The target was the abortive infection system antitoxin AbiGi family protein from Gammaproteobacteria.

Target sequence: MNKFTQDDQSDFLIHLVGKDESYTTFMNILSQGRIKSINAFGFNRMKHGKLSICFSEIPPVFIKKLVKRRANYGIAFKKSWLQEKGAQRIWYIEKNSKLHSSLVNISNELSVLIQDEFNNLAPFIDVSGDYGTSSYRFEWEREWRLIGDLSFTPDDVEFLILPGKDHDAAREFFADAELDGIGPNYNCPYYDPTTDYLCE

Starting minibinder sequence: MTEKEKRFLELYKKFFPEDLLEDFDEDKFTEEEVLDLVEFFAHVNGIKADSDKALDIALDMLESNPQYKEIFESLQ

This is the structural model for those sequences.
């Protein structure tokens, strides 16, 4: 037994799809075997312009909290597999800290040659803090980012998260798609985020 | 809300839809909440200006960004 293993670690990363109209989007992603990156994130996001896909390494006991806040649909992948694709943890820095000031100064003074290297780092840097009366503090989500799109097959998916009312319909849809030769089938576990407990 | 604040929120939603909750209703955003978002955008993008200048700079940055055409054209 590894003495340094911590219970709050996870072997999987979860991509959340959203709440409203999310079933159609979720099913389209799975049918195509592709997640498209549509947003730039991180420090200087308007300047670097690198689109990314977000994942959460949140411990199973907190999955309901994350789903309640963001989405009822999710696709889980093995963390090691996404690391091989280039996924990386987010570096959370504090607003108005010396680190934040240093990043601002560096980003404003870099030569064109070095700017490209900084833009490889910037998508993975979030600035946590208070902004007026609002707070931006999401370190508890343990976010990971992957630059670009992700292609995958059913074998790459560890489990799916979707409302229990949708489980039978989704299983039938994917089974029929495979039978008809028009799409992949997902035989992995399906979990209802409102009733199932992943760590039980 | 001012016309500039409404325009900022509209552009922000198009650039960064995943920053906002899916049940977001932009008609229910307070002016204070929009200004908080402007401050966030400014700090994340290295804008060193007071709140009035920050909004103008943020709008210019969003409207002139090379990614603007790609993002909106790809969504047609």
């Amino acid at each position: 037994m590894n003495k340094f293993t911590q219970d709050d670690q996870s072997d999987f990363l979860i991509h959340l799809v959203g709440k409203d109209e999310s079933y159609t989007t979720f099913m389209n992603i799975l049918s195509q075997g592709r997640i498209k990156s549509i947003n730039a994130f991180g420090f200087n996001r308007m300047k670097h312009g690198k689109l990314s896909i977000c994942f959460s390494e949140i411990p199973p006991v907190f999955i309901k909290k994350l789903v309640k806040r963001r989405a009822n649909y999710g696709i889980a992948f093995k963390k090691s597999w996404l690391q091989e694709k280039g996924a990386q943890r987010i570096w959370y820095i504090e607003k108005n800290s010396k680190l934040h000031s240093s990043l601002v100064n560096i980003s404003n003074e870099l030569s064109v040659l070095i700017q490209d290297e900084f833009n490889n780092l910037a998508p993975f840097i979030d600035v946590s803090g208070d902004y007026g009366t609002s707070s931006y503090r999401f370190e508890w989500e343990r976010e990971w980012r992957l630059i670009g799109d992700l292609s995958f097959t059913p074998d790459d998916v560890e489990f799916l998260i979707l409302p229990g009312k949708d489980h039978d319909a989704a299983r039938e849809f994917f089974a029929d798609a495979e039978l008809d030769g028009i799409g992949p089938n997902y035989n992995c576990p399906y979990y209802d985020p409102t009733t199932d407990y992943l760590c039980e | 809300m001012t016309e500039k604040e409404k325009r900022f929120l509209e552009l922000y939603k198009k650039f960064f839809p995943e920053d906002l909750l899916e049940d977001f209703d932009e008609d229910k955003f307070t002016e204070e909440e929009v200004l908080d978002l402007v401050e966030f955008f400014a700090h994340v993008n290295g804008i060193k200006a007071d709140s009035d200048k920050a909004l103008d700079i943020a709008l210019d940055m969003l409207e002139s960004n090379p990614q603007y055409k790609e993002i909106f054209e790809s969504l047609q």

All structures and binding outcomes here came from computation rather than experiment.

## Candidate 1: Glu39→Pro

Glu39→Pro, in binder helix 2, reduced predicted binding, and the starting design remained the incumbent. The glutamate had formed a salt bridge with target Lys95, rested against Tyr131 and hydrogen-bonded to the Gly132 backbone. The mutant could not be placed reliably on the target. Proline lacks a backbone amide hydrogen, so it probably distorted this interface helix.

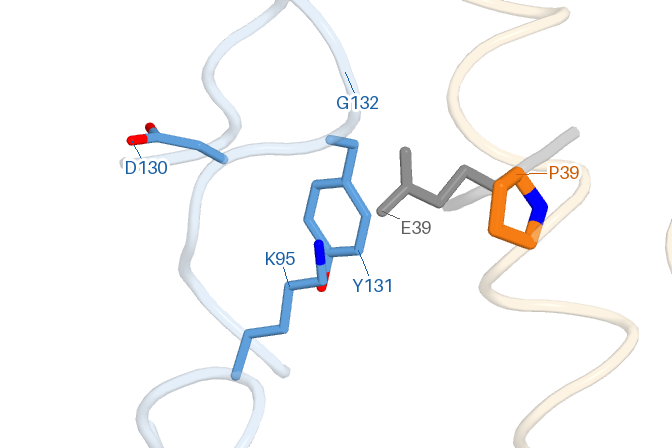
Glu39→Pro overlaid on the earlier pose, with the old side chain in gray, the new one in orange, and target Lys95, Asp130, Tyr131 and Gly132 in blue. Each close-up shows one of several predicted models, with close polar atoms joined by dashes; only those that persist from model to model count as bonds in the text.

## Candidate 2: Lys48→Asn

With Lys48→Asn, in the binder loop after helix 2, predicted affinity increased, making this the new incumbent. Lysine had hydrogen-bonded to target Asn105, whereas asparagine had no lasting partner. Elsewhere, binder His43 gained a hydrogen bond to target Tyr131, the binder Asn45 backbone gained one to target Lys47, and binder Glu39 lost its salt bridge. The benefit seemed indirect, perhaps because a shorter, neutral residue let the neighboring helix settle better.

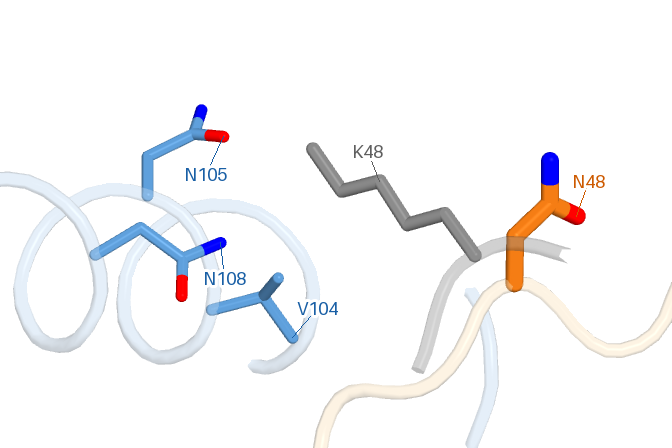
Lys48→Asn beside target Val104, Asn105 and Asn108.

## Candidate 3: Glu39→Arg

Glu39→Arg left predicted binding essentially unchanged and was not kept. In the incumbent, this helix 2 glutamate lay against target Tyr131, which arginine only grazed. Tolerance of a charge reversal suggested that the earlier proline had been costly through its backbone geometry more than through loss of the acid.

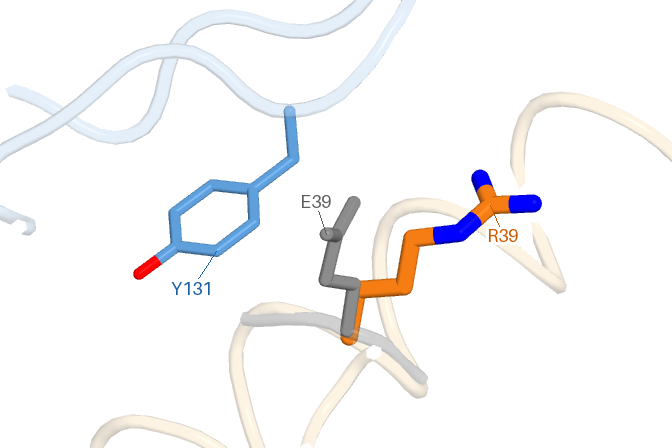
Glu39→Arg beside target Tyr131.

## Candidate 4: Glu22→Ala

The Glu22→Ala mutant was predicted to bind about as well as the incumbent, which stayed. Glutamate, in the binder's loop between helices 1 and 2, had leaned on target Arg69, while alanine made only marginal contact with Arg69 and Arg70. Despite those positive neighbors, the negative charge appeared to contribute little.

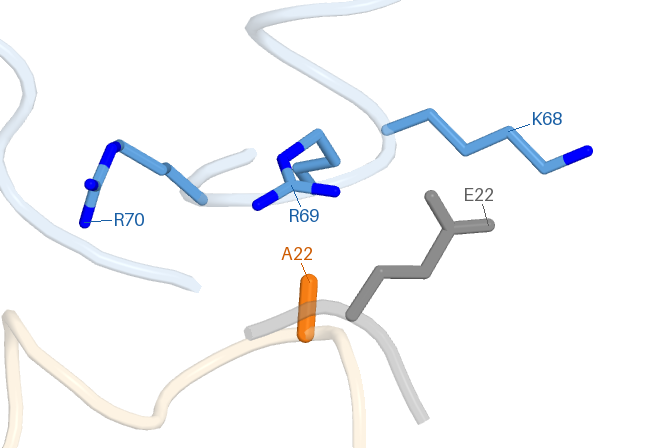
Glu22→Ala near target Lys68, Arg69 and Arg70.

## Candidate 5: Phe15→Ser

Phe15→Ser, in binder helix 1, sharply decreased predicted affinity and was discarded. Phenylalanine had hydrogen-bonded through its backbone to target Asn39, and the mutant gave no dependable bound arrangement. Serine could make the same bond, so that contact did not explain the loss. The ring may instead have supported the binder's own fold.

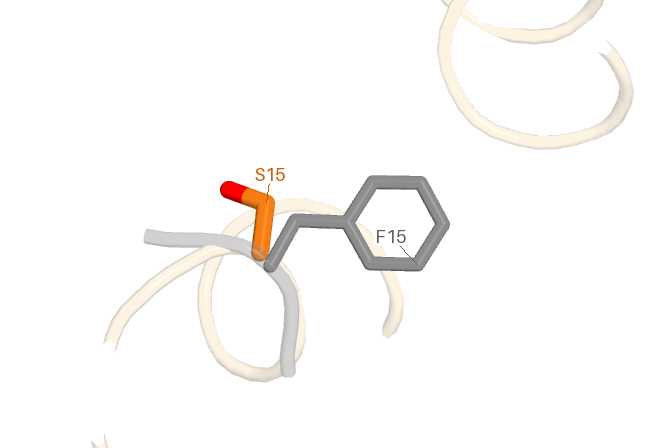
Phe15→Ser overlaid on the earlier pose, with no target residue near enough to draw.

## Candidate 6: Leu21→Gln

By the model, Leu21→Gln made the design much less likely to bind, so leucine stayed. From the loop after binder helix 1, it had nestled against target Arg69 and Phe138. With glutamine, the binder's placement became uncertain. A polar amide was probably a poor substitute for a hydrophobic group next to an aromatic ring and the aliphatic stem of an arginine.

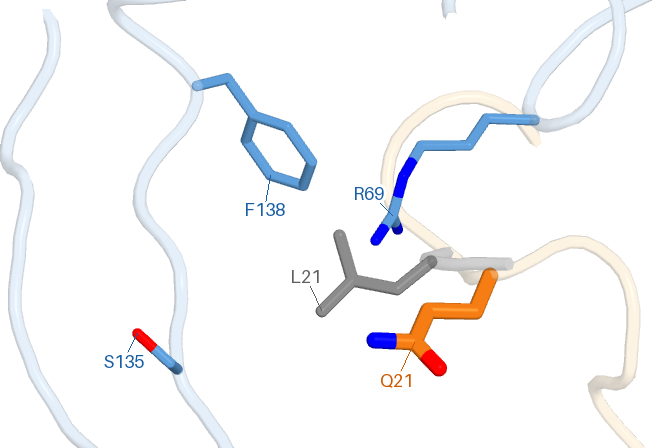
Leu21→Gln near target Arg69, Ser135 and Phe138.

## Candidate 7: Phe16→Ala

Predicted binding was greatly reduced by Phe16→Ala, and the incumbent stood. Just past binder helix 1, the phenylalanine had pressed against target Arg45 and Met46. No trustworthy complex emerged with alanine, whose methyl group presumably could not cover the surface that the ring had buried.

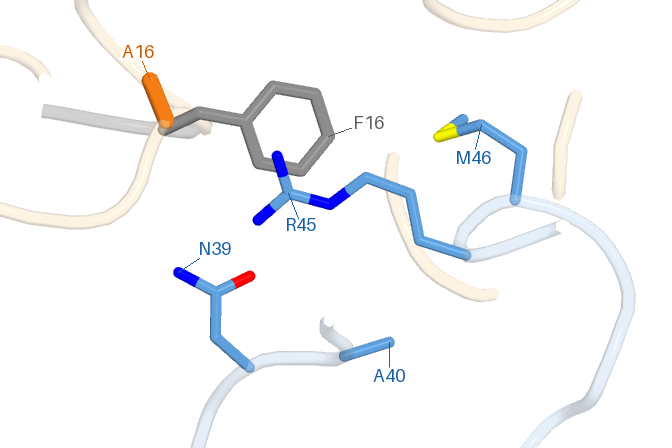
Phe16→Ala overlaid on the earlier pose, with target Asn39, Ala40, Arg45 and Met46.

## Candidate 8: Phe16→Leu

Phe16→Leu was also predicted to bind far worse and was dropped. Leucine offered hydrophobic bulk where the ring had met target Arg45 and Met46, yet the binder again had no well-defined position. Hydrophobicity alone seemed insufficient. A flat aromatic face, which pairs well with both arginine and methionine, was the likelier requirement.

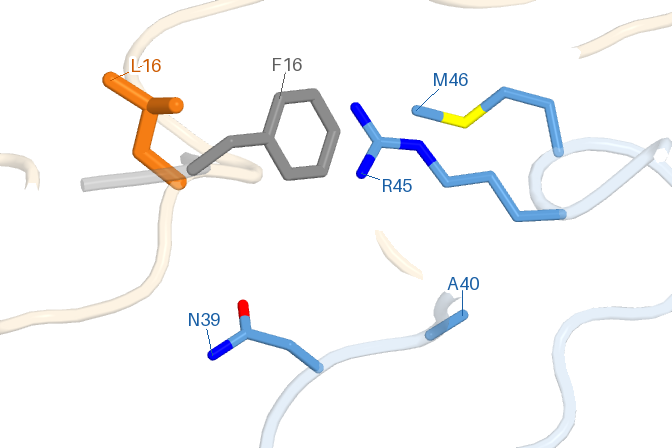
Phe16→Leu beside target Asn39, Ala40, Arg45 and Met46.

## Candidate 9: Gln67→Arg

Gln67→Arg, in binder helix 4, made no appreciable difference to predicted affinity and was not adopted. Glutamine had rested on target Leu51, whereas arginine lightly brushed target Ile38 and Asn39. The original contact therefore looked dispensable, and the added charge found no steady partner.

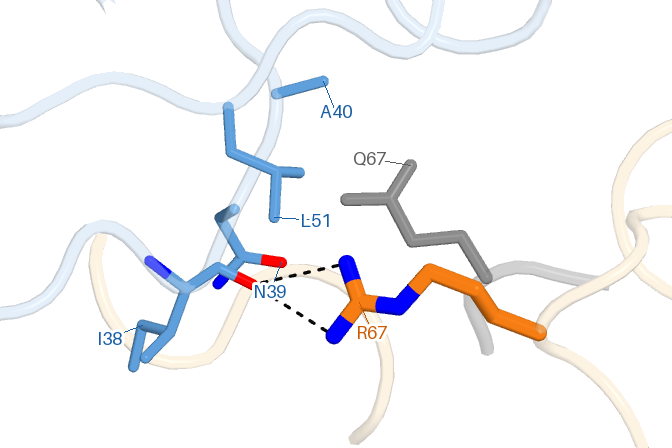
Gln67→Arg near target Ile38, Asn39, Ala40 and Leu51.

## Candidate 10: Phe16→Tyr

Phe16→Tyr improved predicted binding and joined Lys48→Asn in the incumbent. Tyrosine preserved the contacts with target Arg45 and Met46, extended them to Asn39 and Phe41, and hydrogen-bonded to the Ala40 backbone. Binder Asp36 meanwhile lost its packing against target Gly132. Unlike alanine and leucine, tyrosine retained the aromatic ring, and its hydroxyl plausibly added an anchor to the target's main chain.

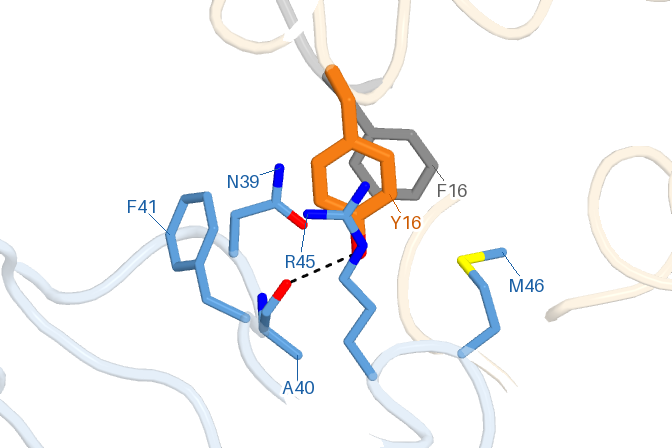
Phe16→Tyr among target Asn39, Ala40, Phe41, Arg45 and Met46.

## Candidate 11: Leu21→Phe

After Leu21→Phe, predicted affinity stayed about level, and the incumbent was retained. Leucine by now only skimmed target Arg69, while phenylalanine reached target Tyr131, Ser134, Ser135 and Tyr136. Binder Asp19 also engaged Tyr136, and binder Glu18 hydrogen-bonded to the target Lys19 backbone. In exchange, binder Leu37 left Tyr136, and binder His43 lost its packing with target His100 and its hydrogen bond to Tyr131. Gains in the loop apparently offset losses along helix 2.

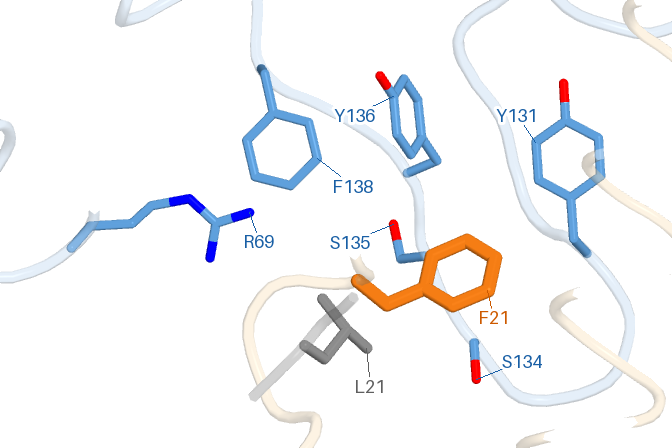
Leu21→Phe with target Arg69, Tyr131, Ser134, Ser135, Tyr136 and Phe138.

## Candidate 12: Tyr16→Lys

Tyr16→Lys caused a large decrease in predicted affinity, so tyrosine was kept. Its packing around target Phe41, Arg45 and Met46 and its bond to Ala40 disappeared, leaving a faint touch on Asn39. The binder shifted, gaining contacts along target Gly132 to Ser134 but losing others, including the bond from binder Phe15 to target Asn39. A flexible cation probably could not replace the ring and may have been repelled by target Arg45.

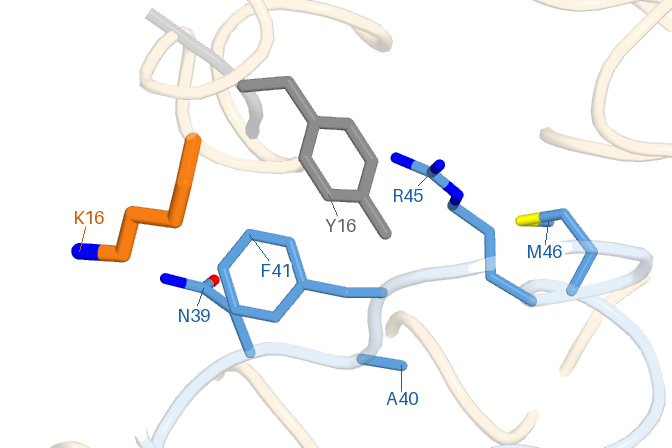
Tyr16→Lys among target Asn39, Ala40, Phe41, Arg45 and Met46.

## Candidate 13: Gly46→Ala

The Gly46→Ala mutant was predicted to bind better and became the incumbent. Just beyond binder helix 2, glycine had made only glancing contact with target Phe43, Asn44, Val104 and Asn108, whereas alanine sat against Val104. The binder His43 backbone gained a hydrogen bond to target His100, and binder Glu70 gained a salt bridge with target Lys36 and contact with Ile38. Hydrogen bonds from binder His43 to target Tyr131 and from binder Asn65 to target Met46 were lost. The methyl group likely filled a small hydrophobic gap and may have stiffened the loop.

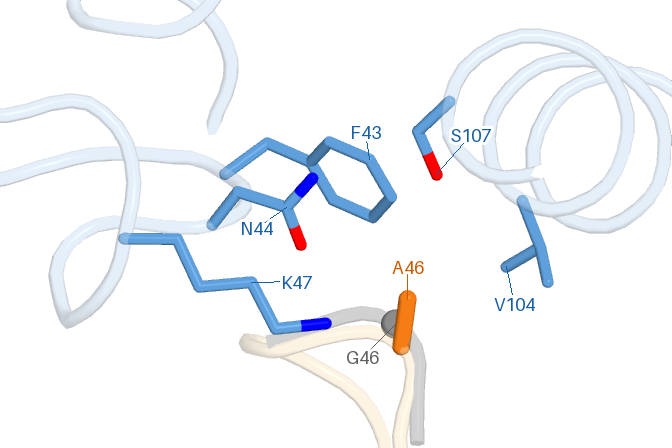
Gly46→Ala near target Phe43, Asn44, Lys47, Val104 and Ser107.

## Candidate 14: Glu22→Asn

With Glu22→Asn, predicted binding was effectively unchanged, and the mutation was not carried forward. Neither residue at this loop position held a consistent target contact. Binder Leu21 picked up target Ser134 and Tyr136, while binder Glu70 let go of target Lys36 and Ile38. As with alanine earlier, the identity of residue 22 seemed to matter little.

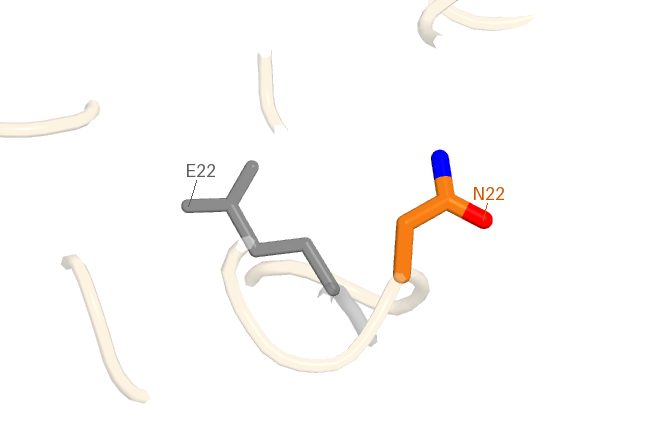
Glu22→Asn, with no target residue close enough to show.

## Candidate 15: Leu21→Phe

Leu21→Phe, now tested with binder Ala46 present, reduced predicted binding and was rejected. Leucine had been resting against target Arg69, and the ring instead met target Tyr131, Ser134 and Tyr136. Binder Asp19 again engaged Tyr136 as binder Leu37 lost it, and binder Glu22 reached target Phe138. Packing of binder Glu18 with target Arg70 and of binder Glu70 with target Ile38 also disappeared. A previously neutral trade may have become costly because this incumbent had a better fit to disturb.

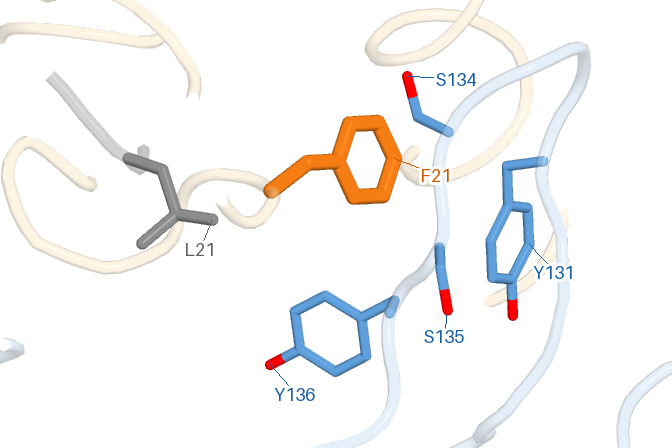
Leu21→Phe with the old binder overlaid on the new pose, beside target Tyr131, Ser134, Ser135 and Tyr136.

## Candidate 16: Asn48→Lys

Asn48→Lys restored the starting residue and made binding far less likely, by the model, so asparagine remained. It had no persistent target contact, yet the lysine mutant could not be docked with confidence. Direct contacts did not account for this. The result agreed with candidate 2 and hinted at an effect of loop shape or charge.

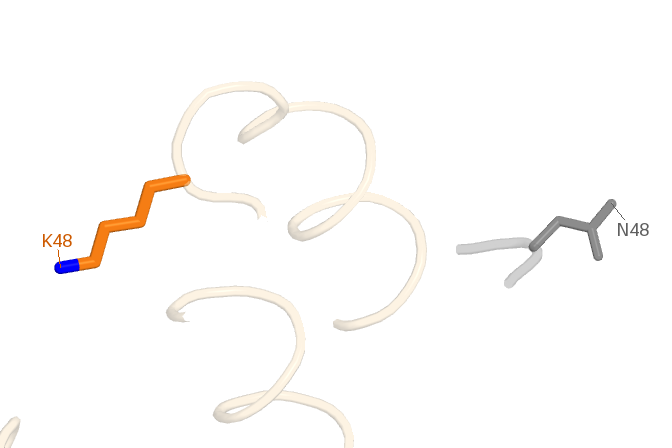
Asn48→Lys overlaid on the earlier pose, with no target residue near enough to draw.

## Candidate 17: Lys53→Glu

Predicted affinity held roughly steady with Lys53→Glu, in binder helix 3, and the incumbent stayed. Neither side chain engaged the target consistently, which probably explained why reversing the charge was tolerated. Binder Glu70 lost its contact with target Ile38 at no evident cost.

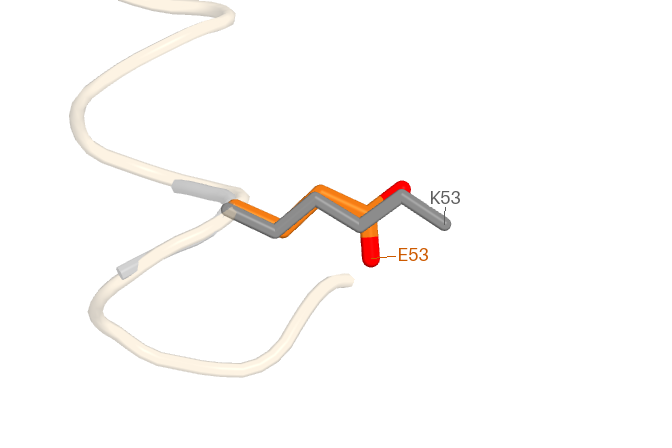
Lys53→Glu, with no target residue within drawing range.

## Candidate 18: Asn45→Phe

Asn45→Phe, at the end of binder helix 2, severely reduced predicted binding and was set aside. Asparagine had hydrogen-bonded to the backbones of target Arg45 and Met46, lain against Met46, and bonded through its own backbone to target Lys47. The mutant yielded no credible binding mode. Phenylalanine could not supply the side-chain hydrogen bonds and was probably too bulky for so close an approach.

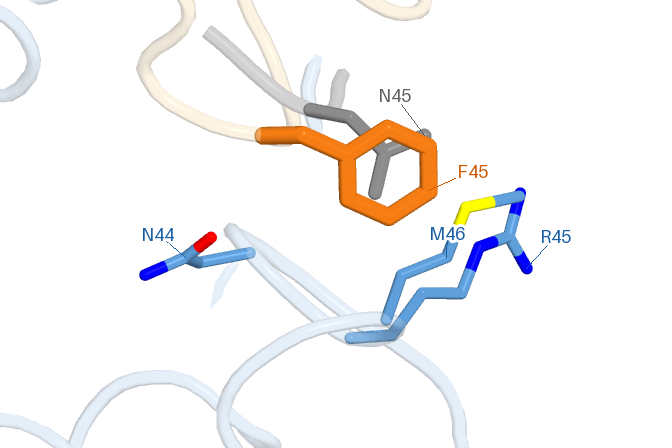
Asn45→Phe beside target Asn44, Arg45 and Met46.

## Final design and the target's preferences

The best design carried Phe16→Tyr + Gly46→Ala + Lys48→Asn. It was predicted to bind far better than the starting design, with a confidently modelled interface.

Final sequence: MTEKEKRFLELYKKFYPEDLLEDFDEDKFTEEEVLDLVEFFAHVNAINADSDKALDIALDMLESNPQYKEIFESLQ

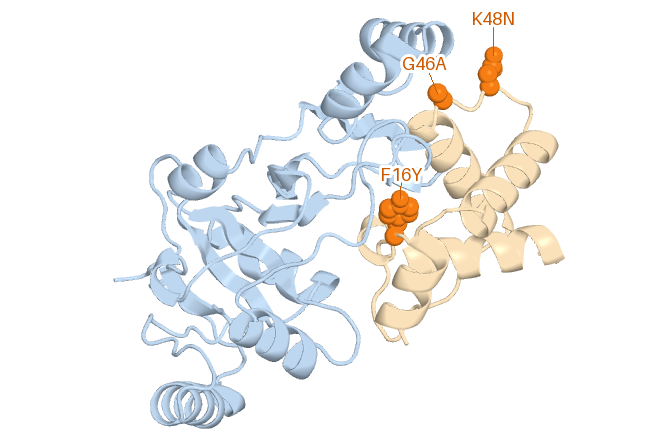
The whole final complex, with the target in pale blue, the binder in pale orange and the side chains that differ from the start as orange spheres.

The predictions favored a binder that gripped the target loop from Asn39 to Lys47 with both packing and hydrogen bonds to its backbone. Binder position 16 needed an aromatic ring, with tyrosine the best tried, and position 45 favored a small hydrogen-bonding amide over phenylalanine. Binder Phe41, Met61, Leu62 and Asn65 gathered around target Met46, while binder Asp36, Leu37, Phe40 and His43 covered a second patch around target Tyr131 and Tyr136. These residues were never mutated, so their importance was inferred from the modelled contacts alone.

Around that core, the predictions preferred binder Ala46 against target Val104 and leucine at binder position 21. They also favored binder Phe15 and Asn48, although neither side chain had a steady target partner. Binder positions 22, 53 and 67 tolerated the replacements tried, as position 39 did arginine, but none gave a gain.

The changes to avoid in the binder, by the model, were proline at 39 within helix 2, nonaromatic residues at 16, serine at 15, glutamine at 21, phenylalanine at 45 and lysine at 48. Phenylalanine at 21 was neutral at best, since its new contacts came with the loss of existing ones.